Client: My target is a VRR-NUC domain-containing protein from Micrococcales: MSERQLQELIIDLAKRMGWLSFHDYDSRRSTPGFPDLVMVHPRQCRILWRELKSETGTTRAEQKAWISALSLVGADVDVWRPRDWVSGRIERELRGQ

My starting nanobody, numbered sequentially along the chain, is: QVQLVESGGGLVQAGGSLRLSCAASGFTPDDYIAHWYRQAPGKEREWVAAISSSSGATHYADSVKGRFTISRDNAKNTVYLQMNSLKPEDTAVYYCNVKAFDDDDDLLNYWGQGTQVTVSS

This is the structural model for those sequences.
Amino acid sequence: MSERQLQELIIDLAKRMGWLSFHDYDSRRSTPGFPDLVMVHPRQCRILWRELKSETGTTRAEQKAWISALSLVGADVDVWRPRDWVSGRIERELRGQ
Amino acid sequence: QVQLVESGGGLVQAGGSLRLSCAASGFTPDDYIAHWYRQAPGKEREWVAAISSSSGATHYADSVKGRFTISRDNAKNTVYLQMNSLKPEDTAVYYCNVKAFDDDDDLLNYWGQGTQVTVSS
Repeated sequence: MSERQLQELIIDLAKRMGWLSFHDYDSRRSTPGFPDLVMVHPRQCRILWRELKSETGTTRAEQKAWISALSLVGADVDVWRPRDWVSGRIERELRGQ
Repeated sequence: QVQLVESGGGLVQAGGSLRLSCAASGFTPDDYIAHWYRQAPGKEREWVAAISSSSGATHYADSVKGRFTISRDNAKNTVYLQMNSLKPEDTAVYYCNVKAFDDDDDLLNYWGQGTQVTVSS
């Protein structure tokens, strides 16, 4: 499963659950390393910041810097891979569990 | 294999103090972000505080600023939460969390089992 395929599955599921989602359409004009996905659920009062990776993809230095900074200020930031879709982890996180 | 064990919880009167500890065993990365979270009955888990192992920078949720202090002891691989001026609304199970990148740039995400804090009025 590619990173793009994973993103499409996540956005579709999140929309059905009531999440508003943002992903960068034109990363060439964005700050390097910003997380791939930002999602907001108004009724759950939650914001998720998620870096998406293929099963074997690595995290670049700019991405690690963003993830660490977001983590340090208490943002809900993490990395999602295809195995997290298959295991049901992503669905559980979207539900708040 | 990292295990995080919280301790130091208990029953305390409002206005009192407690110090929580989170001890890591097995494997401890040198560069990590540690957190405290809490979850009250019937509520979602909430973030409380964070500390960077490398810079020592700290951050707090607004609800605990000025009352709680996160710290670490490098020699003991232990993270602390000093909780002062406790209120009944601080009653919760407190969880330790550690996030770190490994040598393959994978994000490792460890959770402890939690320790109960009960603040009586």

How does it sit?

Consultant: Every structure and binding effect here is computed, not measured. Binder I33 and H35 in CDR1, framework W47, and A50, S52 and H59 in CDR2 gather around target S71 to G74, where a helix ends. CDR3 reaches target T59, K64, I67, D78, V79 and R81.

Client: The first round is P29Y+S52L+N109S. Binder P29 has no lasting contact, S52 rests on target L72, and N109 hydrogen-bonds to target D78. Would ordering it give me a better binder?

Consultant: No, a far worse one is predicted. No reliable pose emerges, and the three changes cannot be separated.

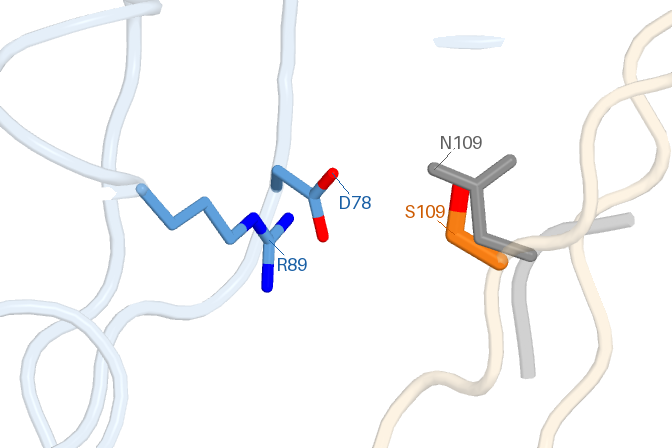
N109S near target D78 and R89, with the old side chain gray, the new one orange and target residues blue. In every panel, a dashed line is a polar contact in that particular model; the text counts only contacts that most of the models share.

Client: Judge I51K+D106W. Binder I51 grazes target L72, and D106 forms a salt bridge with target R81. Does predicted binding drop?

Consultant: Yes, it drops, and the pose is uncertain. Tryptophan cannot replace that charge pair, which may contribute.

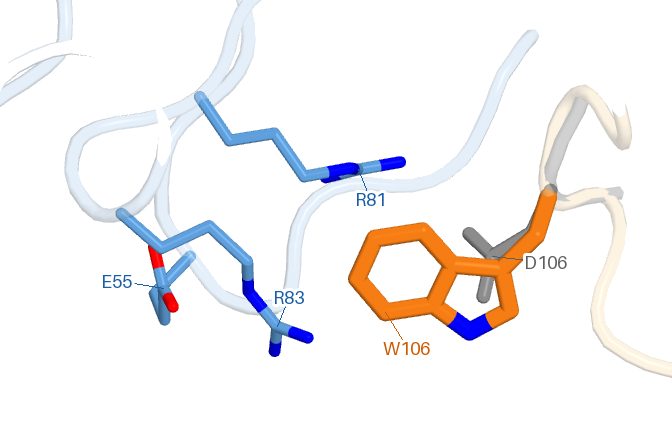
D106W near target E55, R81 and R83.

Client: P29F+S52L+N109S revisits the first round's positions, including the contacts with target L72 and D78. Is it worse than the parent sequence?

Consultant: Yes, it is predicted to bind far worse, again without a dependable pose. Using phenylalanine instead of tyrosine at 29 rescues nothing.

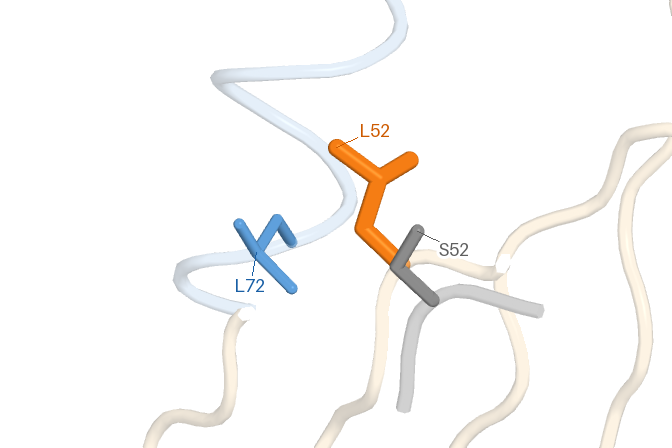
S52L beside target L72.

Client: Binder A50 lies against target L72, which I51 only brushes. If A50F+I51P were the only difference, would binding remain the same?

Consultant: No, it is expected to fall steeply, with no trustworthy pose. Phenylalanine may crowd the helix end, and proline may distort the binder's strand.

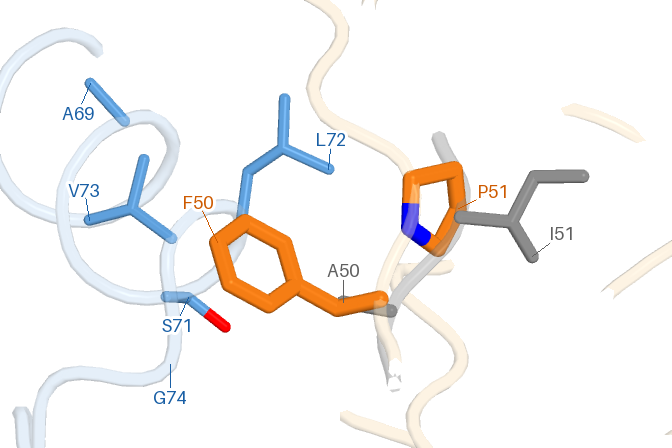
A50F+I51P laid onto the earlier pose, near target A69 and S71 to G74.

Client: In CDR3, K99 skims target S71 and V77, D106 pairs with R81, and L107 leans on D78 and V79. Would K99T+D106G+L107M give me a better binder?

Consultant: No, a far worse one by prediction, with its placement unresolved. The acid at 106 disappears again, though the other changes could matter too.

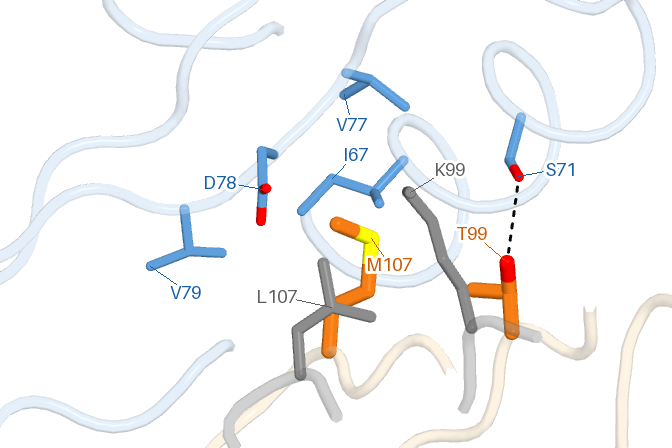
L107M and K99T near target I67, S71, V77, D78 and V79.

Client: Judge I33W+A50T+D104P. Binder I33 covers target S71 and L72, A50 meets L72, and D104 hardly reaches T58. Does predicted binding drop?

Consultant: Yes, sharply, leaving no clear pose. Added bulk around target L72 or a stiffened CDR3 could be responsible.

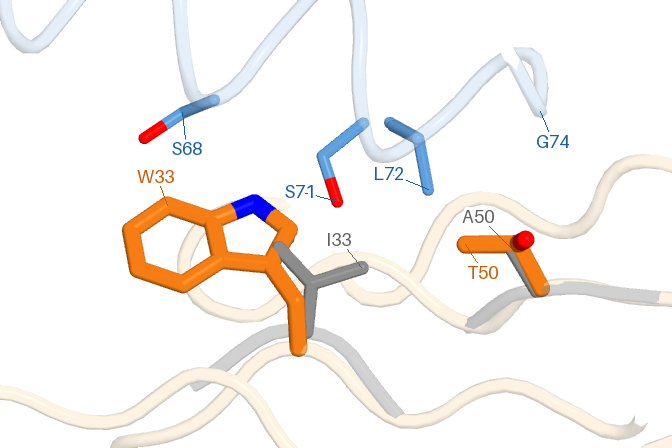
I33W and A50T laid onto the earlier pose, near target S68, S71, L72 and G74.

Client: Binder H59 sits against target L72 and V73, while K99 brushes S71 and V77. Is H59E+K99M a worse binder than the parent sequence?

Consultant: Yes, it is modelled as far worse, without a reliable pose. Glutamate plausibly suits that hydrophobic patch poorly, but losing the lysine may also count.

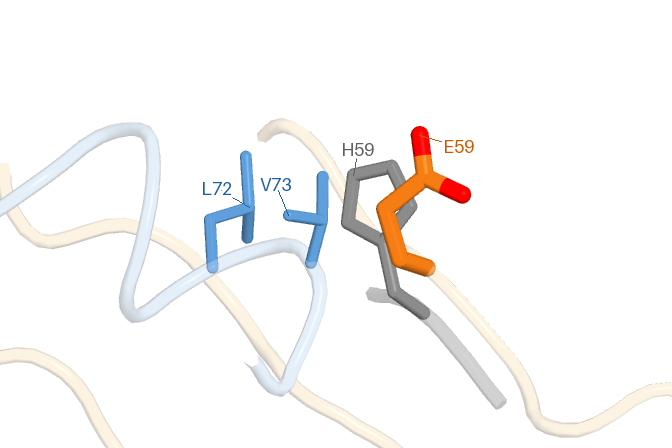
H59E beside target L72 and V73.

Client: Binder A50 contacts target L72, and D104 grazes T58. D105 has a salt bridge to K64 and a backbone hydrogen bond to T59. With A50G+D104G+D105G, would binding remain the same?

Consultant: No, it is predicted to increase, making this the parent sequence. G50 now just brushes target L72. G104 gains a backbone hydrogen bond to R81, G105 keeps the one to T59, and D106 settles against R81 and adds a salt bridge to R83. The K64 bridge goes, as do L107's contact with V79 and N109's bond to D78. Glycines may let CDR3 fit more closely, but no single change can take the credit.

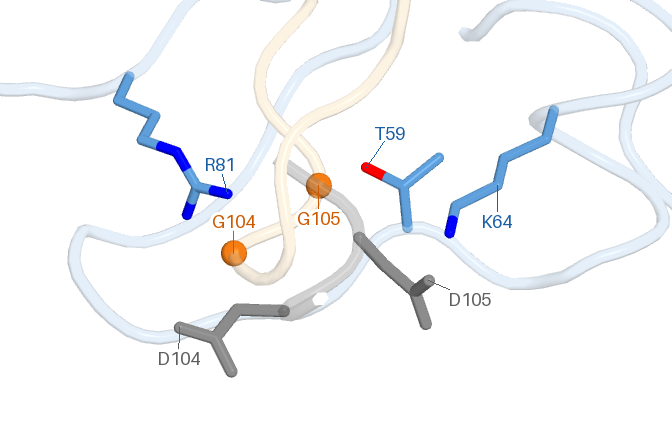
D105G and D104G near target T59, K64 and R81.

Client: Binder G50 scarcely meets target L72. Would ordering G50S give me a better binder?

Consultant: No, a worse one is predicted. Serine presses on target L72 and hydrogen-bonds to its backbone, but G104's bond and D106's packing with R81 vanish. Even a small side chain here seems to shift the binder at CDR3's expense.

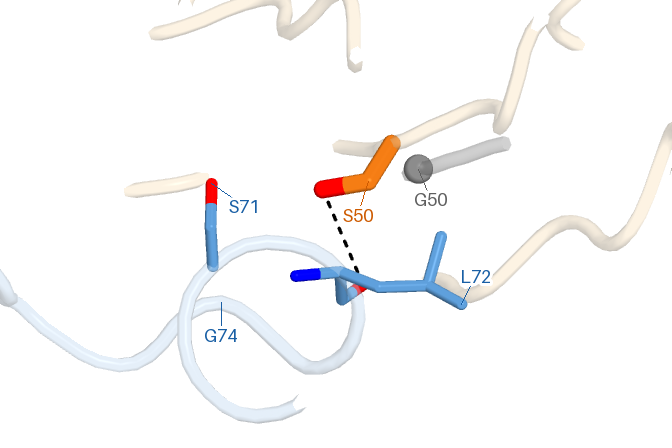
G50S near target S71, L72 and G74.

Client: Judge G50L, at that same light contact with target L72. Does predicted binding drop?

Consultant: Yes, heavily, and no convincing pose remains. Leucine matches the target's hydrophobic chemistry but probably lacks room.

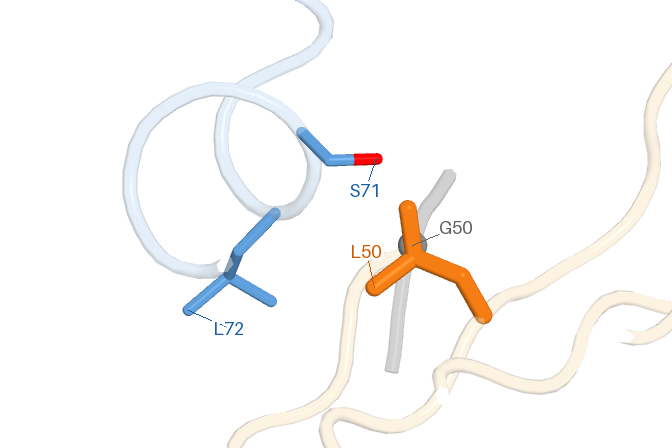
G50L near target S71 and L72.

Client: Is the binder worse after G50M, which also replaces the glycine skimming target L72?

Consultant: Yes, it is expected to bind far worse, with an uncertain pose. Even flexible methionine seems not to fit, suggesting that size is the limit.

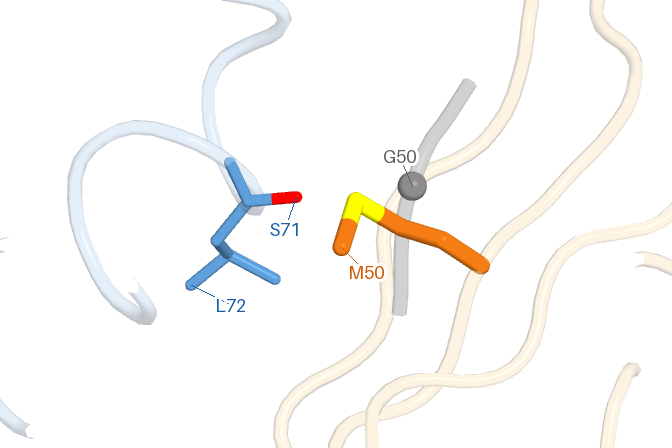
G50M near target S71 and L72.

Client: Binder S52 touches target L72, F101 lies on K64 and I67, and D106 pairs with R81 and R83. With S52Y+F101R+D106G, would binding remain the same?

Consultant: No, a large decrease is predicted, with no settled pose. Adding a positive charge near target K64 and removing the arginines' partner are both plausible causes, so this says little about position 52.

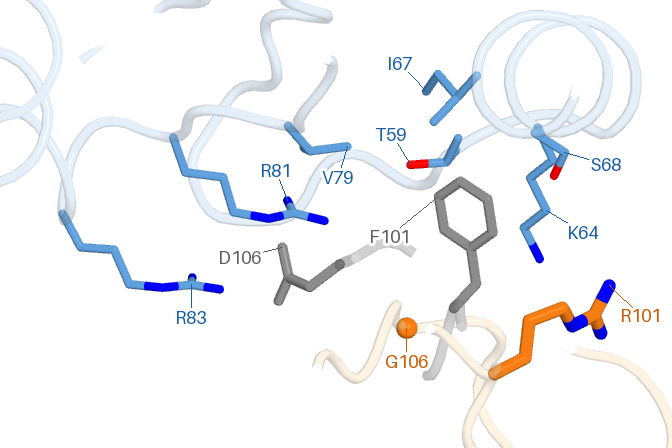
F101R and D106G laid onto the earlier pose, near target T59, K64, I67, S68, V79, R81 and R83.

Client: Would S52W, replacing that serine against target L72, give me a better binder?

Consultant: Yes, a better one is predicted, and it becomes the parent sequence. Tryptophan spreads over target S68, A69 and L72, probably burying more of the helix face. Bulk itself is thus acceptable here, and the earlier leucine and tyrosine never appear without other changes.

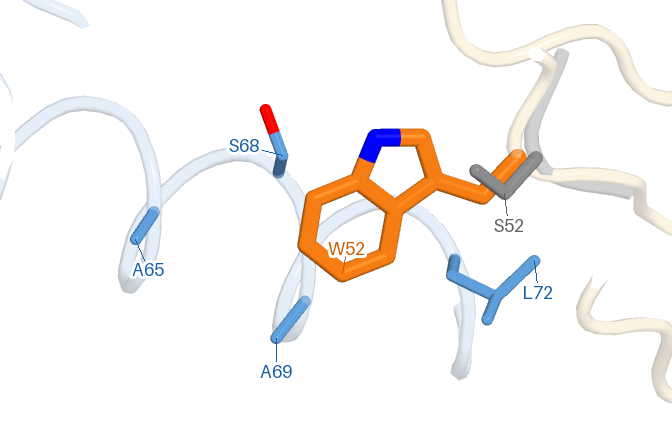
S52W near target A65, S68, A69 and L72.

Client: Judge G104A, where the binder's backbone hydrogen-bonds to target R81. Does predicted binding drop?

Consultant: No, it holds steady, and the parent sequence stays. The bond survives, so a methyl group appears tolerable.

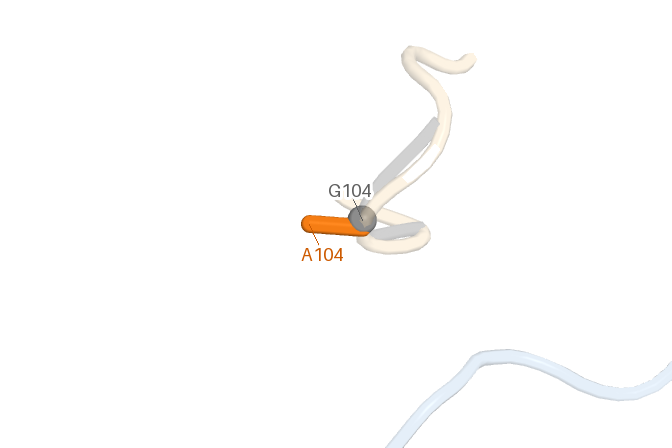
G104A, with no target residue close enough to draw.

Client: Binder I33 contacts target S68, S71 and L72, I51 grazes L72, and S54 has no consistent partner. Is I33V+I51F+S54T a worse binder?

Consultant: No, it is predicted to bind about the same and is not carried forward. Valine keeps isoleucine's contacts, while F51 and T54 stay peripheral, which may explain the tie.

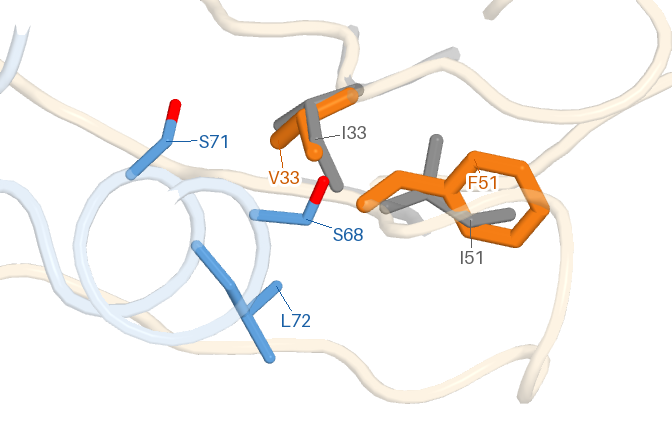
I33V and I51F near target S68, S71 and L72.

Client: Binder I51 still brushes target L72, and N109 now has no stable contact. With I51F+N109S, would binding remain the same?

Consultant: No, it is predicted to increase, giving a new parent sequence. Neither residue gains a contact, while binder I33 and H35 lose their packing on target L72 and H35 loses a hydrogen bond to the S71 backbone. The contacts do not explain this gain, and neither change is isolated.

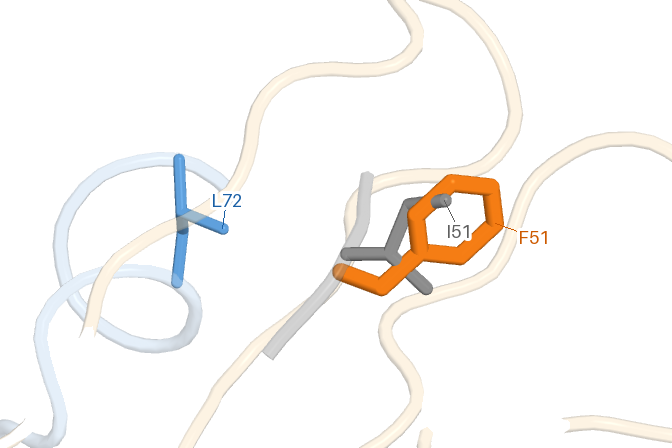
I51F beside target L72.

Client: Binder F51 and A57 each skim target L72, and G105's backbone bonds to T59. Would F51W+A57V+G105A give me a better binder?

Consultant: No, a far worse one is predicted. W51 stays marginal, V57 rests on target L72, and A105 presses on T58 and T59 while keeping its bond. The added bulk might strain the fit, but the contacts show no clear cause.

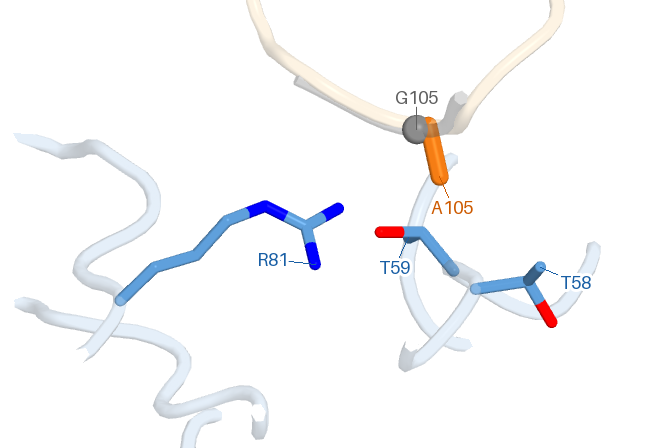
G105A near target T58, T59 and R81.

Client: Which design comes out best overall?

Consultant: The one carrying A50G+I51F+S52W+D104G+D105G+N109S, predicted to bind far better than the start, with a confidently modelled interface: QVQLVESGGGLVQAGGSLRLSCAASGFTPDDYIAHWYRQAPGKEREWVAGFWSSSGATHYADSVKGRFTISRDNAKNTVYLQMNSLKPEDTAVYYCNVKAFDDGGDLLSYWGQGTQVTVSS

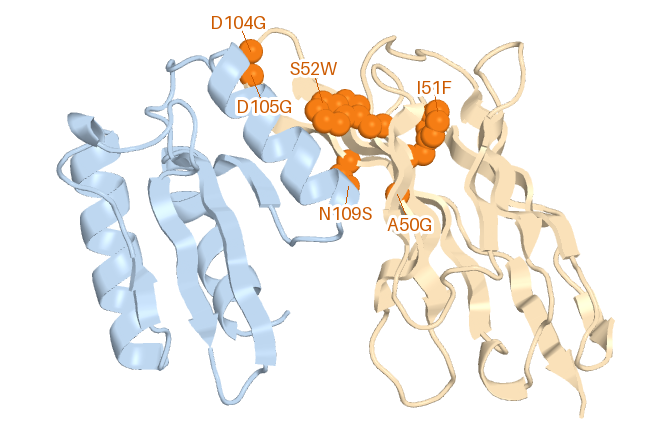
The final complex, with the target pale blue, the binder pale orange and side chains differing from the start as orange spheres.

Client: What does this target want from a binder?

Consultant: The predictions favor a mostly hydrophobic and aromatic cover for its helix. Binder W52 spans target S68, A69 and L72, while H59 and W47 cover L72 to G74. I33, or possibly valine, meets S68 and S71, H35 hydrogen-bonds to S71, and F101 lies on K64 and I67.

In CDR3, they favor glycine or alanine at 104 and glycine at 105, whose backbones bond to target R81 and T59, plus aspartate at 106 for R81 and R83. F51 and S109 accompany a predicted gain for unclear reasons.

The clearest thing to avoid is enlarging binder G50, where even serine weakens predicted binding. Removing D106, or putting a charge at 59 or 101, also looks risky, though that evidence comes only from combined changes.